Client: The target is a VWFA domain-containing protein from Euteleosteomorpha, possibly a single domain of it: MDLVFVIDGSKSLGPANFDLAKQFVNSIVYSLDVSGTGTHMGLLQYSSKVRTEFILGQYTSGRDINRAVSRMQYMGRGSMTGAALRHMFEYSFSAKEGARPDMPRVSIVFTDGGSQDDVSKWATKAKDAGITIYALGVGKAIEEELREIASKPDDKHLYYA

The starting binder is: DADKLQNRIIAKILYRLQKQGNGKPQFKSEEVRKLFKKRLKEFIKETKDKEEKEEYKEFLKLL

Structure prediction before any mutation:
């Protein structure tokens, strides 16, 4: 599986919920077979901008991913969730960014749902292209936006921490 | 209990991720598998919601 984390680093999310998002990533990393032939992971942080923290397959061990996650610097600015979803769809799952052509494509989005831009367009395009999106609401999550991001059905792809 | 909620969410996500592969669980190690077996048994005991309990039971059968 190719798995891309999309982590909300906005001011409204706050540093405590950003740390909670890191904890969720570390737990998933700990549990899965992160290897050259197993699960590859990539991670985006977004705020006013989209930052690729690491690309798919850049790290082939859970330990190296845990170190990369611990080094992440909270951005603490705007919330351009639509731009992050566009980057994930158009760029993160490209061969240039380490994607494998025969692997299931999965994204896990951690957000409070306070996007400043349109999320529906890019969420729909990604899902229509066969990307499975899990949405994890943190803090005072805005449920309507999270439902637009997640794959259907909601009971399988949408969670609130 | 926030830690229990977090572990339940992780178990549900991992259950879905395991099903998206070739239908076989892809855990890091046997130690991780045993950890999830223990957690799922605890969650089954503690959970009152019927649908949630059945999901934990289904995940446990895969392990």
């Amino acid at each position: 599986m190719d798995l891309v984390f999309v982590i909300d680093g906005s001011k409204s999310l706050g540093p405590a919920n950003f740390d909670l998002a890191k904890q969720f990533v570390n737990s998933i990393v700990y549990s899965l077979d992160v290897s050259g032939t197993g699960t590859h992971m990539g991670l985006l942080q977004y705020s006013s901008k989209v930052r690729t923290e690491f690309i798919l397959g850049q790290y082939t061990s859970g330990r190296d991913i845990n170190r990369a996650v611990s080094r992440m610097q909270y951005m603490g600015r705007g919330s351009m969730t639509g731009a992050a979803l566009r980057h994930m769809f158009e760029y993160s799952f490209s061969a240039k960014e380490g994607a494998r052509p025969d692997m299931p494509r999965v994204s896990i989005v951690f957000t409070d749902g306070g996007s400043q831009d349109d999320v529906s367009k890019w969420a729909t395009k990604a899902k229509d292209a066969g990307i499975t999106i899990y949405a994890l609401g943190v803090g005072k999550a805005i449920e309507e936006e999270l439902r637009e991001i997640a794959s259907k059905p909601d009971d399988k792809h949408l969670y609130y921490a | 209990d926030a830690d229990k909620l977090q572990n339940r969410i992780i178990a549900k996500i991992l259950y879905r991720l395991q099903k998206q592969g070739n239908g076989k669980p892809q855990f890091k190690s046997e130690e991780v598998r045993k950890l999830f077996k223990k957690r799922l048994k605890e969650f089954i005991k503690e959970t009152k919601d019927k649908e949630e309990k059945e999901e934990y039971k289904e995940f446990l059968k895969l392990l």

Consultant: Every structure and binding outcome here is a computed prediction, unsupported by experiment.

Client: Is the p.Arg16Trp variant predicted to lose affinity for the target?

Consultant: Yes, predicted affinity drops. Arg16, in the binder's first helix, lies against target Tyr134 and Lys156. With tryptophan the model finds no reliable binding arrangement, perhaps because a large, rigid ring fits less easily than a flexible chain.

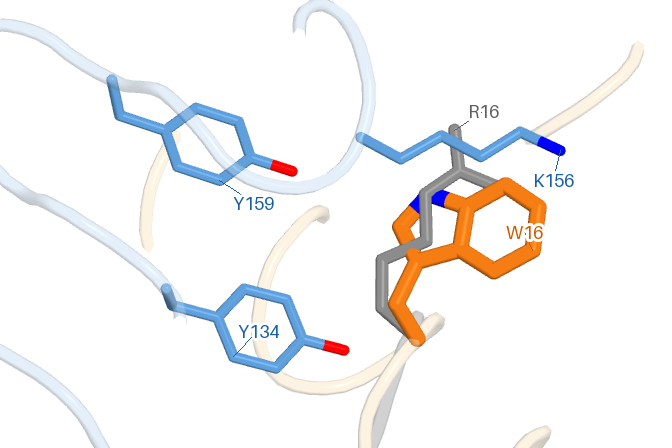
p.Arg16Trp beside target Tyr134, Lys156 and Tyr159, with the old side chain gray, the new one orange and target residues blue. Throughout, dashed lines are the polar contacts of just the one model drawn; only those that persist from model to model count as bonds in the text.

Client: What happens to predicted affinity with p.Phe27Asp?

Consultant: It falls sharply, and the complex becomes uncertain. Binder Phe27, in the loop after the first helix, only grazes target Ser31 and Asp33. Its ring may support the loop's shape, and aspartate could also repel Asp33.

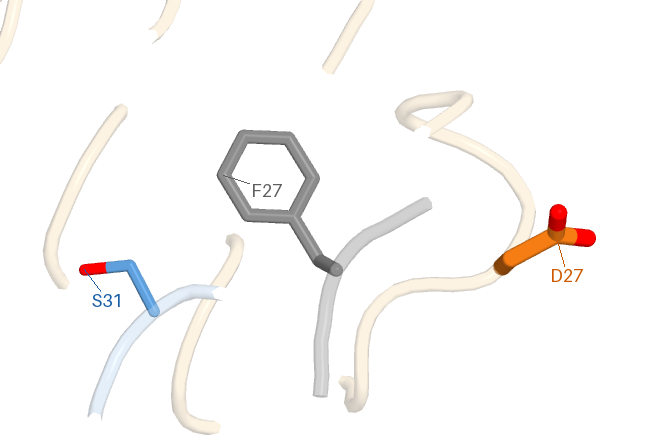
p.Phe27Asp, laid onto the earlier design's pose, near target Ser31.

Client: Would you expect p.Leu14Tyr to bind less well than the baseline?

Consultant: Yes, weaker binding is predicted. Tyrosine keeps this first-helix position's contacts with target Ser31 and Leu32 and adds a hydrogen bond to the Ser31 backbone. But binder Gln6 and Ile9 lose target Phe24, and binder Leu17 loses target Tyr134, suggesting that the larger ring unseats the helix.

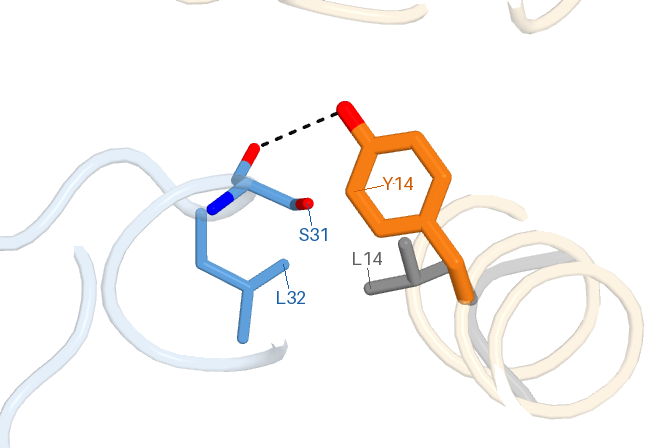
p.Leu14Tyr with target Ser31 and Leu32.

Client: Is p.Ile10Tyr predicted to improve on the baseline?

Consultant: No, it is a step backward. Binder Ile10 rests against Phe24 and Ser27 on a target helix. Tyrosine yields no dependable model of the complex, so crowding between the helices is only a guess.

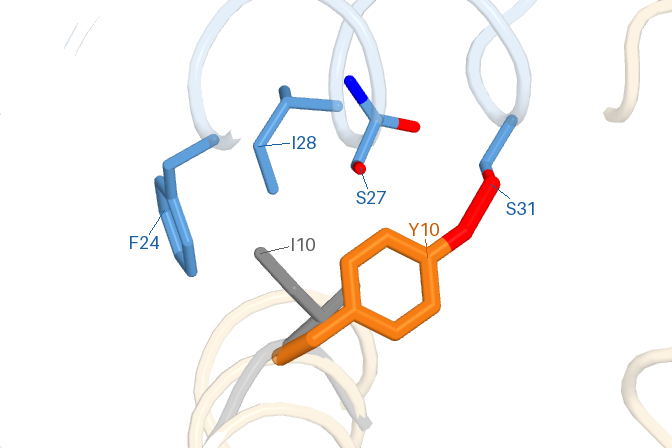
p.Ile10Tyr with target Phe24, Ser27, Ile28 and Ser31.

Client: Does p.Ile10Trp lose affinity in the predictions?

Consultant: Yes, it does. Tryptophan reaches target Ile28 and Ser31 and hydrogen-bonds to Ser31 and the Ser27 backbone, but gives up Phe24. Binder Val32 also loses target Tyr30. Together with tyrosine, this suggests that a big aromatic suits the site poorly, even with extra hydrogen bonds.

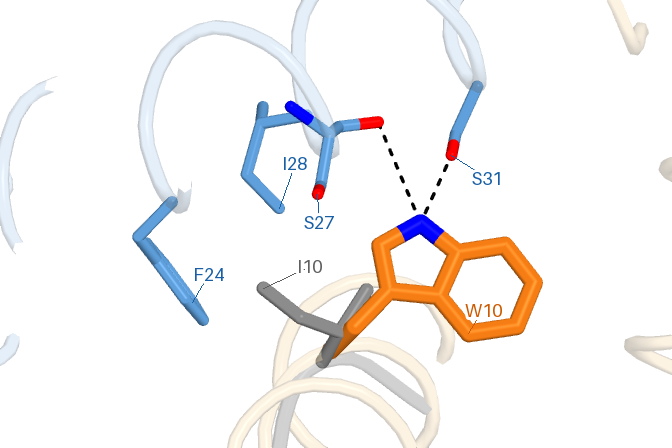
p.Ile10Trp with target Phe24, Ser27, Ile28 and Ser31.

Client: How does predicted affinity respond to p.Phe36Leu?

Consultant: It rises greatly, and this becomes the baseline. Phe36, in the binder's second helix, touches target Ser31, whereas leucine makes no lasting target contact. Meanwhile binder Phe27 gains contact with target Leu32. The benefit may be indirect, with leucine letting the neighboring loop settle.

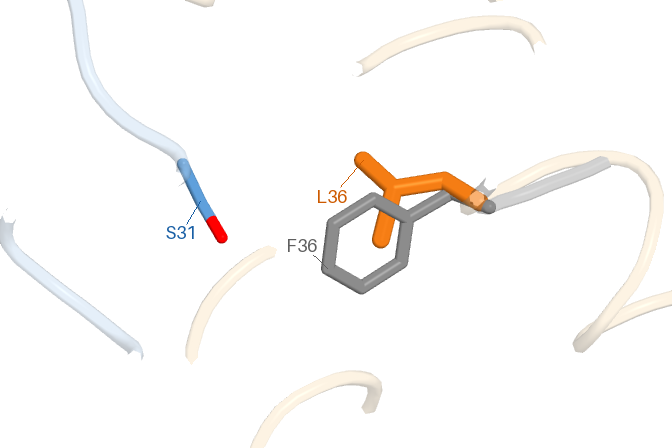
p.Phe36Leu near target Ser31.

Client: Is p.Arg16Ala expected to bind less well than the baseline?

Consultant: Yes, much weaker binding is predicted. Alanine still touches target Tyr134 but no longer reaches Lys156, and binder Gln20 loses its packing against target Thr132. Binder Glu55 also approaches the similarly negative target Asp155. Position 16 seems to need some length.

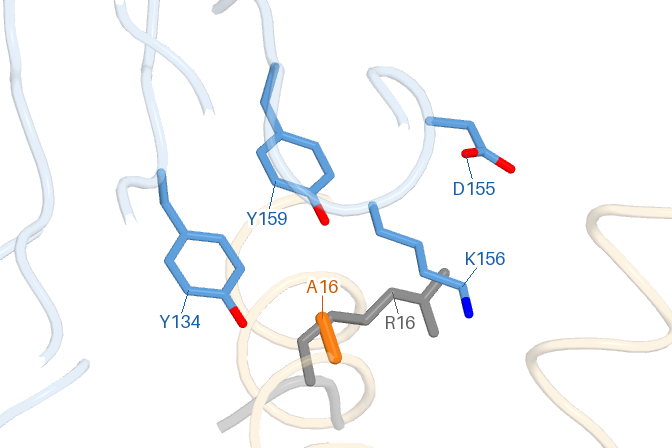
p.Arg16Ala with target Tyr134, Asp155, Lys156 and Tyr159.

Client: Is p.Ile9Ala a predicted improvement?

Consultant: No, it is a setback. From the first helix, binder Ile9 covers a hydrophobic patch of target Phe24, Leu136, Tyr159 and Ala161. Alanine merely brushes part of it, and binder Gln6 loses target Leu20 and Phe24. A methyl group is probably too small to fill the space.

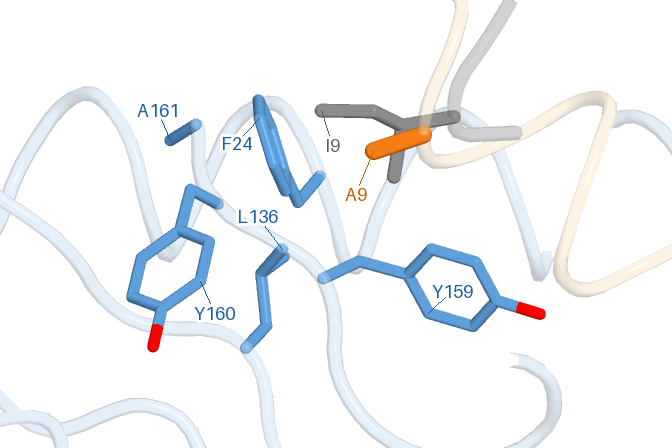
p.Ile9Ala with target Phe24, Leu136, Tyr159, Tyr160 and Ala161.

Client: Does p.Leu5Trp cost any predicted affinity?

Consultant: Yes, it does. Near the start of the binder's first helix, either residue touches target Ala161, so the added bulk finds no new partner. Binder Ile9 loses Ala161, and binder Gln20 and Phe27 lose their links to target Tyr134 and Leu32, respectively, hinting at a wider shift.

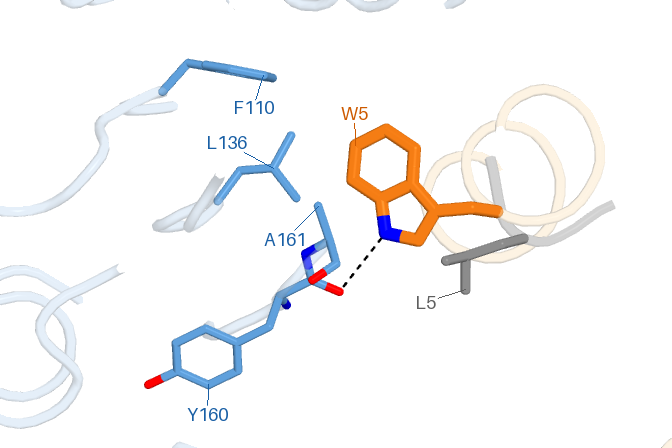
p.Leu5Trp with target Phe110, Leu136, Tyr160 and Ala161.

Client: What happens to modelled affinity when p.Ile10Leu is introduced?

Consultant: It holds about steady, and the baseline keeps isoleucine. Leucine retains target Ser27 and Ile28, though not Phe24. Since tryptophan also loses Phe24 yet fares worse than its baseline, moderate aliphatic size may matter more than that particular contact.

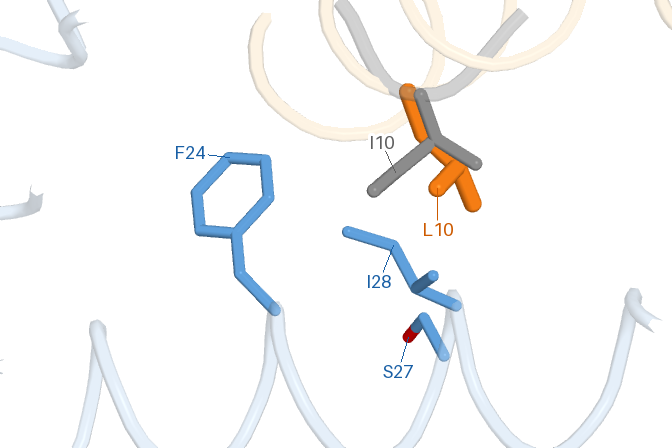
p.Ile10Leu with target Phe24, Ser27 and Ile28.

Client: Would you expect p.Ile9Lys + p.Gln26Trp + p.Val32His + p.Glu51Asn to bind less well?

Consultant: Yes, far weaker binding is expected. Binder Lys9 hydrogen-bonds to the target Tyr160 backbone but abandons Phe24, Leu136 and Tyr159. In the binder's loop, Trp26 keeps the backbone bond to target Asp33 and adds Met1 and Pro104. His32, in the second helix, keeps target Tyr30 but loses Ser31, while Asn51, in the third, removes a negative charge near target Asp155. Putting a charge at the hydrophobic patch is a plausible cause, but no mutation is isolated.

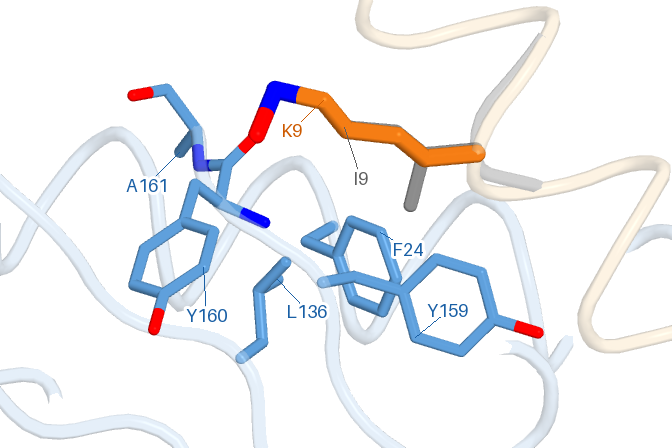
p.Ile9Lys with target Phe24, Leu136, Tyr159, Tyr160 and Ala161.

Client: Is p.Gln20Asp predicted to improve on the baseline?

Consultant: Yes, it is an improvement and is carried forward. At the end of the binder's first helix, glutamine hydrogen-bonds to target Thr132 and Tyr134. Aspartate gives up those bonds and only skims target Lys156 and His157, while binder Pro25 gains target Met1. Attraction to Lys156 or a better-seated loop might contribute, but the contacts do not settle it.

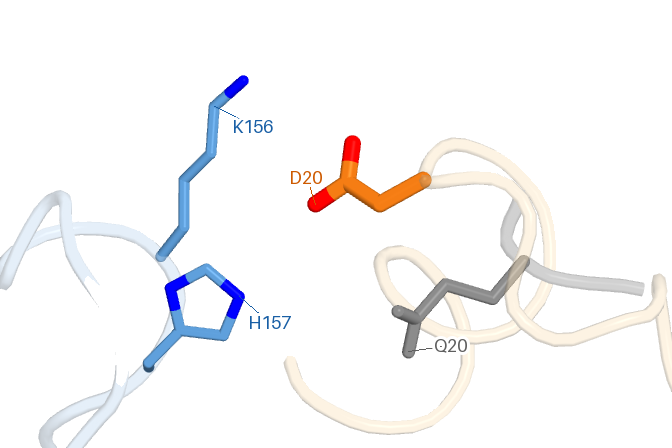
p.Gln20Asp near target Lys156 and His157, with the old binder laid onto the new pose.

Client: Does p.Ile9Val + p.Arg16Tyr + p.Asp20Asn + p.Asn22Asp lose predicted affinity?

Consultant: Yes, a great deal. Binder Val9 keeps target Leu136 and Tyr159 but loses Phe24 and Ala161. Binder Tyr16 retains target Tyr134 and Lys156 and adds a backbone hydrogen bond to Tyr134, while Asn20 hardly reaches either. In the binder's loop, Asp22 loses asparagine's contact with target Val106 and its hydrogen bond to Tyr134. The losses at positions 9 and 22 could both matter, but the blame cannot be divided.

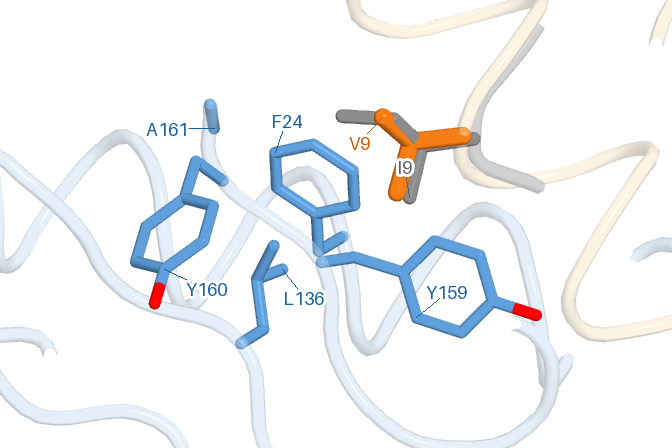
p.Ile9Val with target Phe24, Leu136, Tyr159, Tyr160 and Ala161.

Client: What happens to predicted affinity with p.Ile13Phe + p.Leu17Phe + p.Gly23Asp + p.Leu35Ile?

Consultant: It falls steeply, leaving no trustworthy complex to inspect. In the baseline's first helix, Ile13 meets target Tyr159, and Leu17 meets target Met1 and Tyr134. Binder Gly23 in the loop and Leu35 in the second helix only graze target Pro104 and Tyr30, respectively. The new rings may crowd the interface, or replacing glycine may strain the loop.

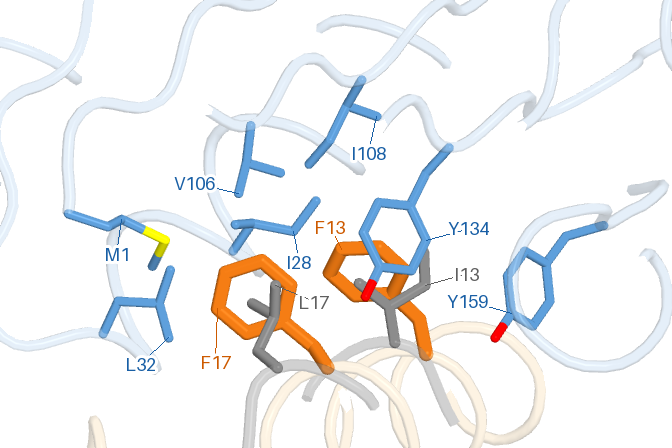
p.Leu17Phe and p.Ile13Phe with target Met1, Ile28, Leu32, Val106, Ile108, Tyr134 and Tyr159.

Client: Is p.Ile10Ala + p.Arg16Tyr + p.Asp20His + p.Lys28Thr expected to bind less well than the baseline?

Consultant: Yes, much weaker binding is predicted. Binder Ala10 scarcely reaches target Phe24, Ser27 and Ile28. Binder Tyr16 keeps target Tyr134 and Lys156, and His20 gains Pro104, Val106 and Thr132. In the binder's loop, Thr28 lacks the backbone hydrogen bond to target Ser31, and Pro25 loses target Met1 and Leu32. An underfilled position 10 and a loosened loop are both plausible explanations.

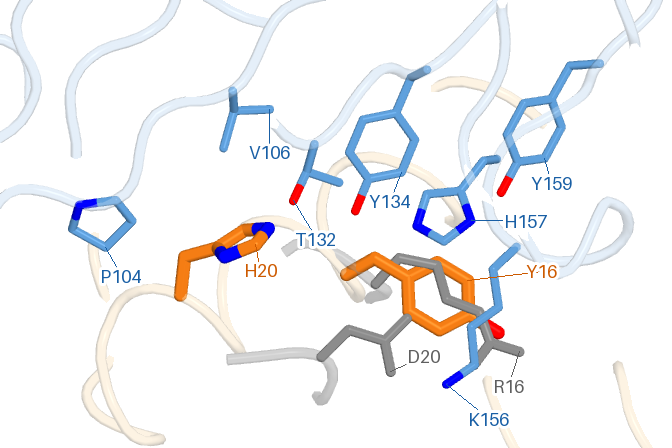
p.Arg16Tyr and p.Asp20His with target Pro104, Val106, Thr132, Tyr134, Lys156, His157 and Tyr159.

Client: Is p.Leu36Ile predicted to be an improvement?

Consultant: No, it is a large step backward, although neither residue contacts the target consistently. Binder Leu5, Ile9 and Pro25 lose target Ala161, Leu136 and Met1, respectively. Isoleucine branches closer to the backbone and may alter the binder's internal packing. With leucine also outperforming phenylalanine, exact shape appears important here.

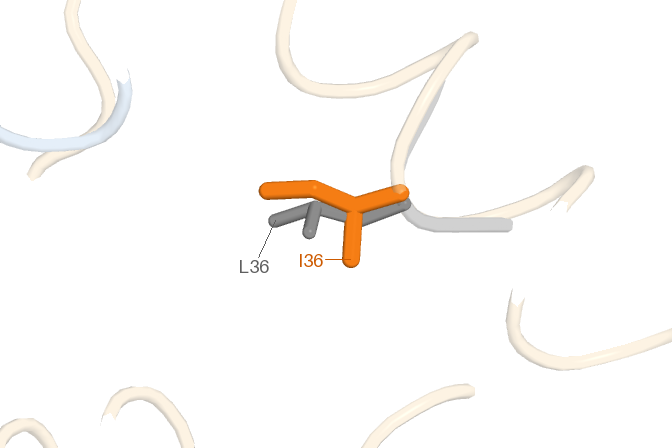
p.Leu36Ile, with no target residue close enough to be drawn.

Client: Does p.Arg16Gln + p.Asp20Ala + p.Pro25Met + p.Gln26Arg lose affinity in the predictions?

Consultant: No, it gains predicted affinity, and all four mutations are kept. Binder Gln16 retains target Tyr134 and Lys156, adds a backbone hydrogen bond to Tyr134, and removes arginine's positive charge beside Lys156, although binder Lys19 now sits nearby. Binder Ala20 makes only faint contacts. In the loop, Met25 preserves contact with target Met1 and Leu32, while Arg26 adds a salt bridge to the existing backbone bond with target Asp33. Binder Leu17 also gains target Ile108, and binder Lys24 pairs its backbone with Met1. Better charge matching may help, but no single mutation can be credited.

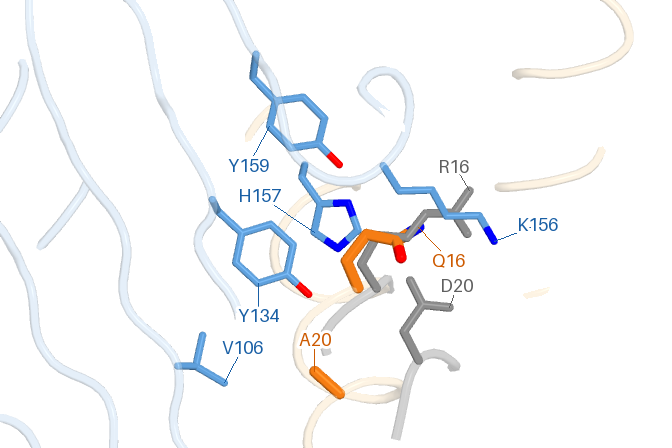
p.Arg16Gln and p.Asp20Ala with target Val106, Tyr134, Lys156, His157 and Tyr159.

Client: Which design is best overall?

Consultant: That last variant, which has a confidently modelled interface and is predicted to bind far better than the start. It carries p.Arg16Gln + p.Gln20Ala + p.Pro25Met + p.Gln26Arg + p.Phe36Leu: DADKLQNRIIAKILYQLQKAGNGKMRFKSEEVRKLLKKRLKEFIKETKDKEEKEEYKEFLKLL

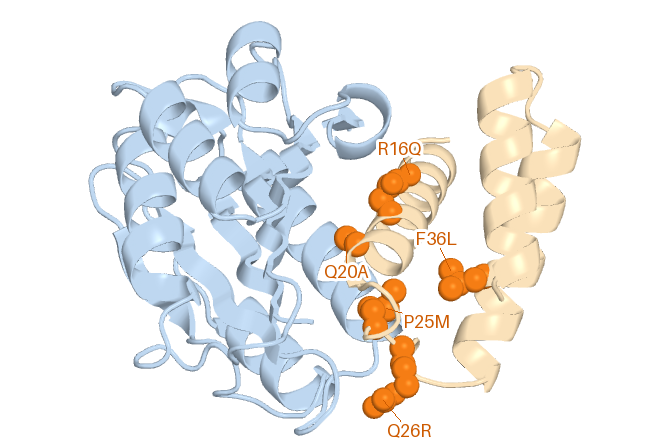
The final complex, with the target pale blue, the binder pale orange and side chains that differ from the start as orange spheres.

Client: So what does this target want from a binder?

Consultant: The predictions favor a helix with medium-sized aliphatic side chains along one face. That means binder Ile9 against target Phe24, Tyr159 and Ala161, isoleucine or leucine at position 10 against Ser27 and Ile28, and Leu14 against Ser31 and Leu32. Binder Ile13 and Leu17 extend that face to target Tyr159 and Tyr134, though neither is varied alone. Position 16 appears to suit a long, flexible side chain, such as glutamine or arginine, spanning target Tyr134 and Lys156, while position 20 can do without glutamine's hydrogen bonds.

They also favor a binder loop whose backbone pairs with target Met1, Ser31 and Asp33, with Phe27 retained and, more tentatively, arginine at 26 facing Asp33. Just off the interface, leucine is the preferred residue at binder position 36.

They disfavor large aromatics at binder positions 5, 10 and 14, tryptophan at 16, alanine at 9 or 16, aspartate at 27 and isoleucine at 36. On this target, an extra hydrogen bond is not predicted to be worth disturbing the helix's hydrophobic fit.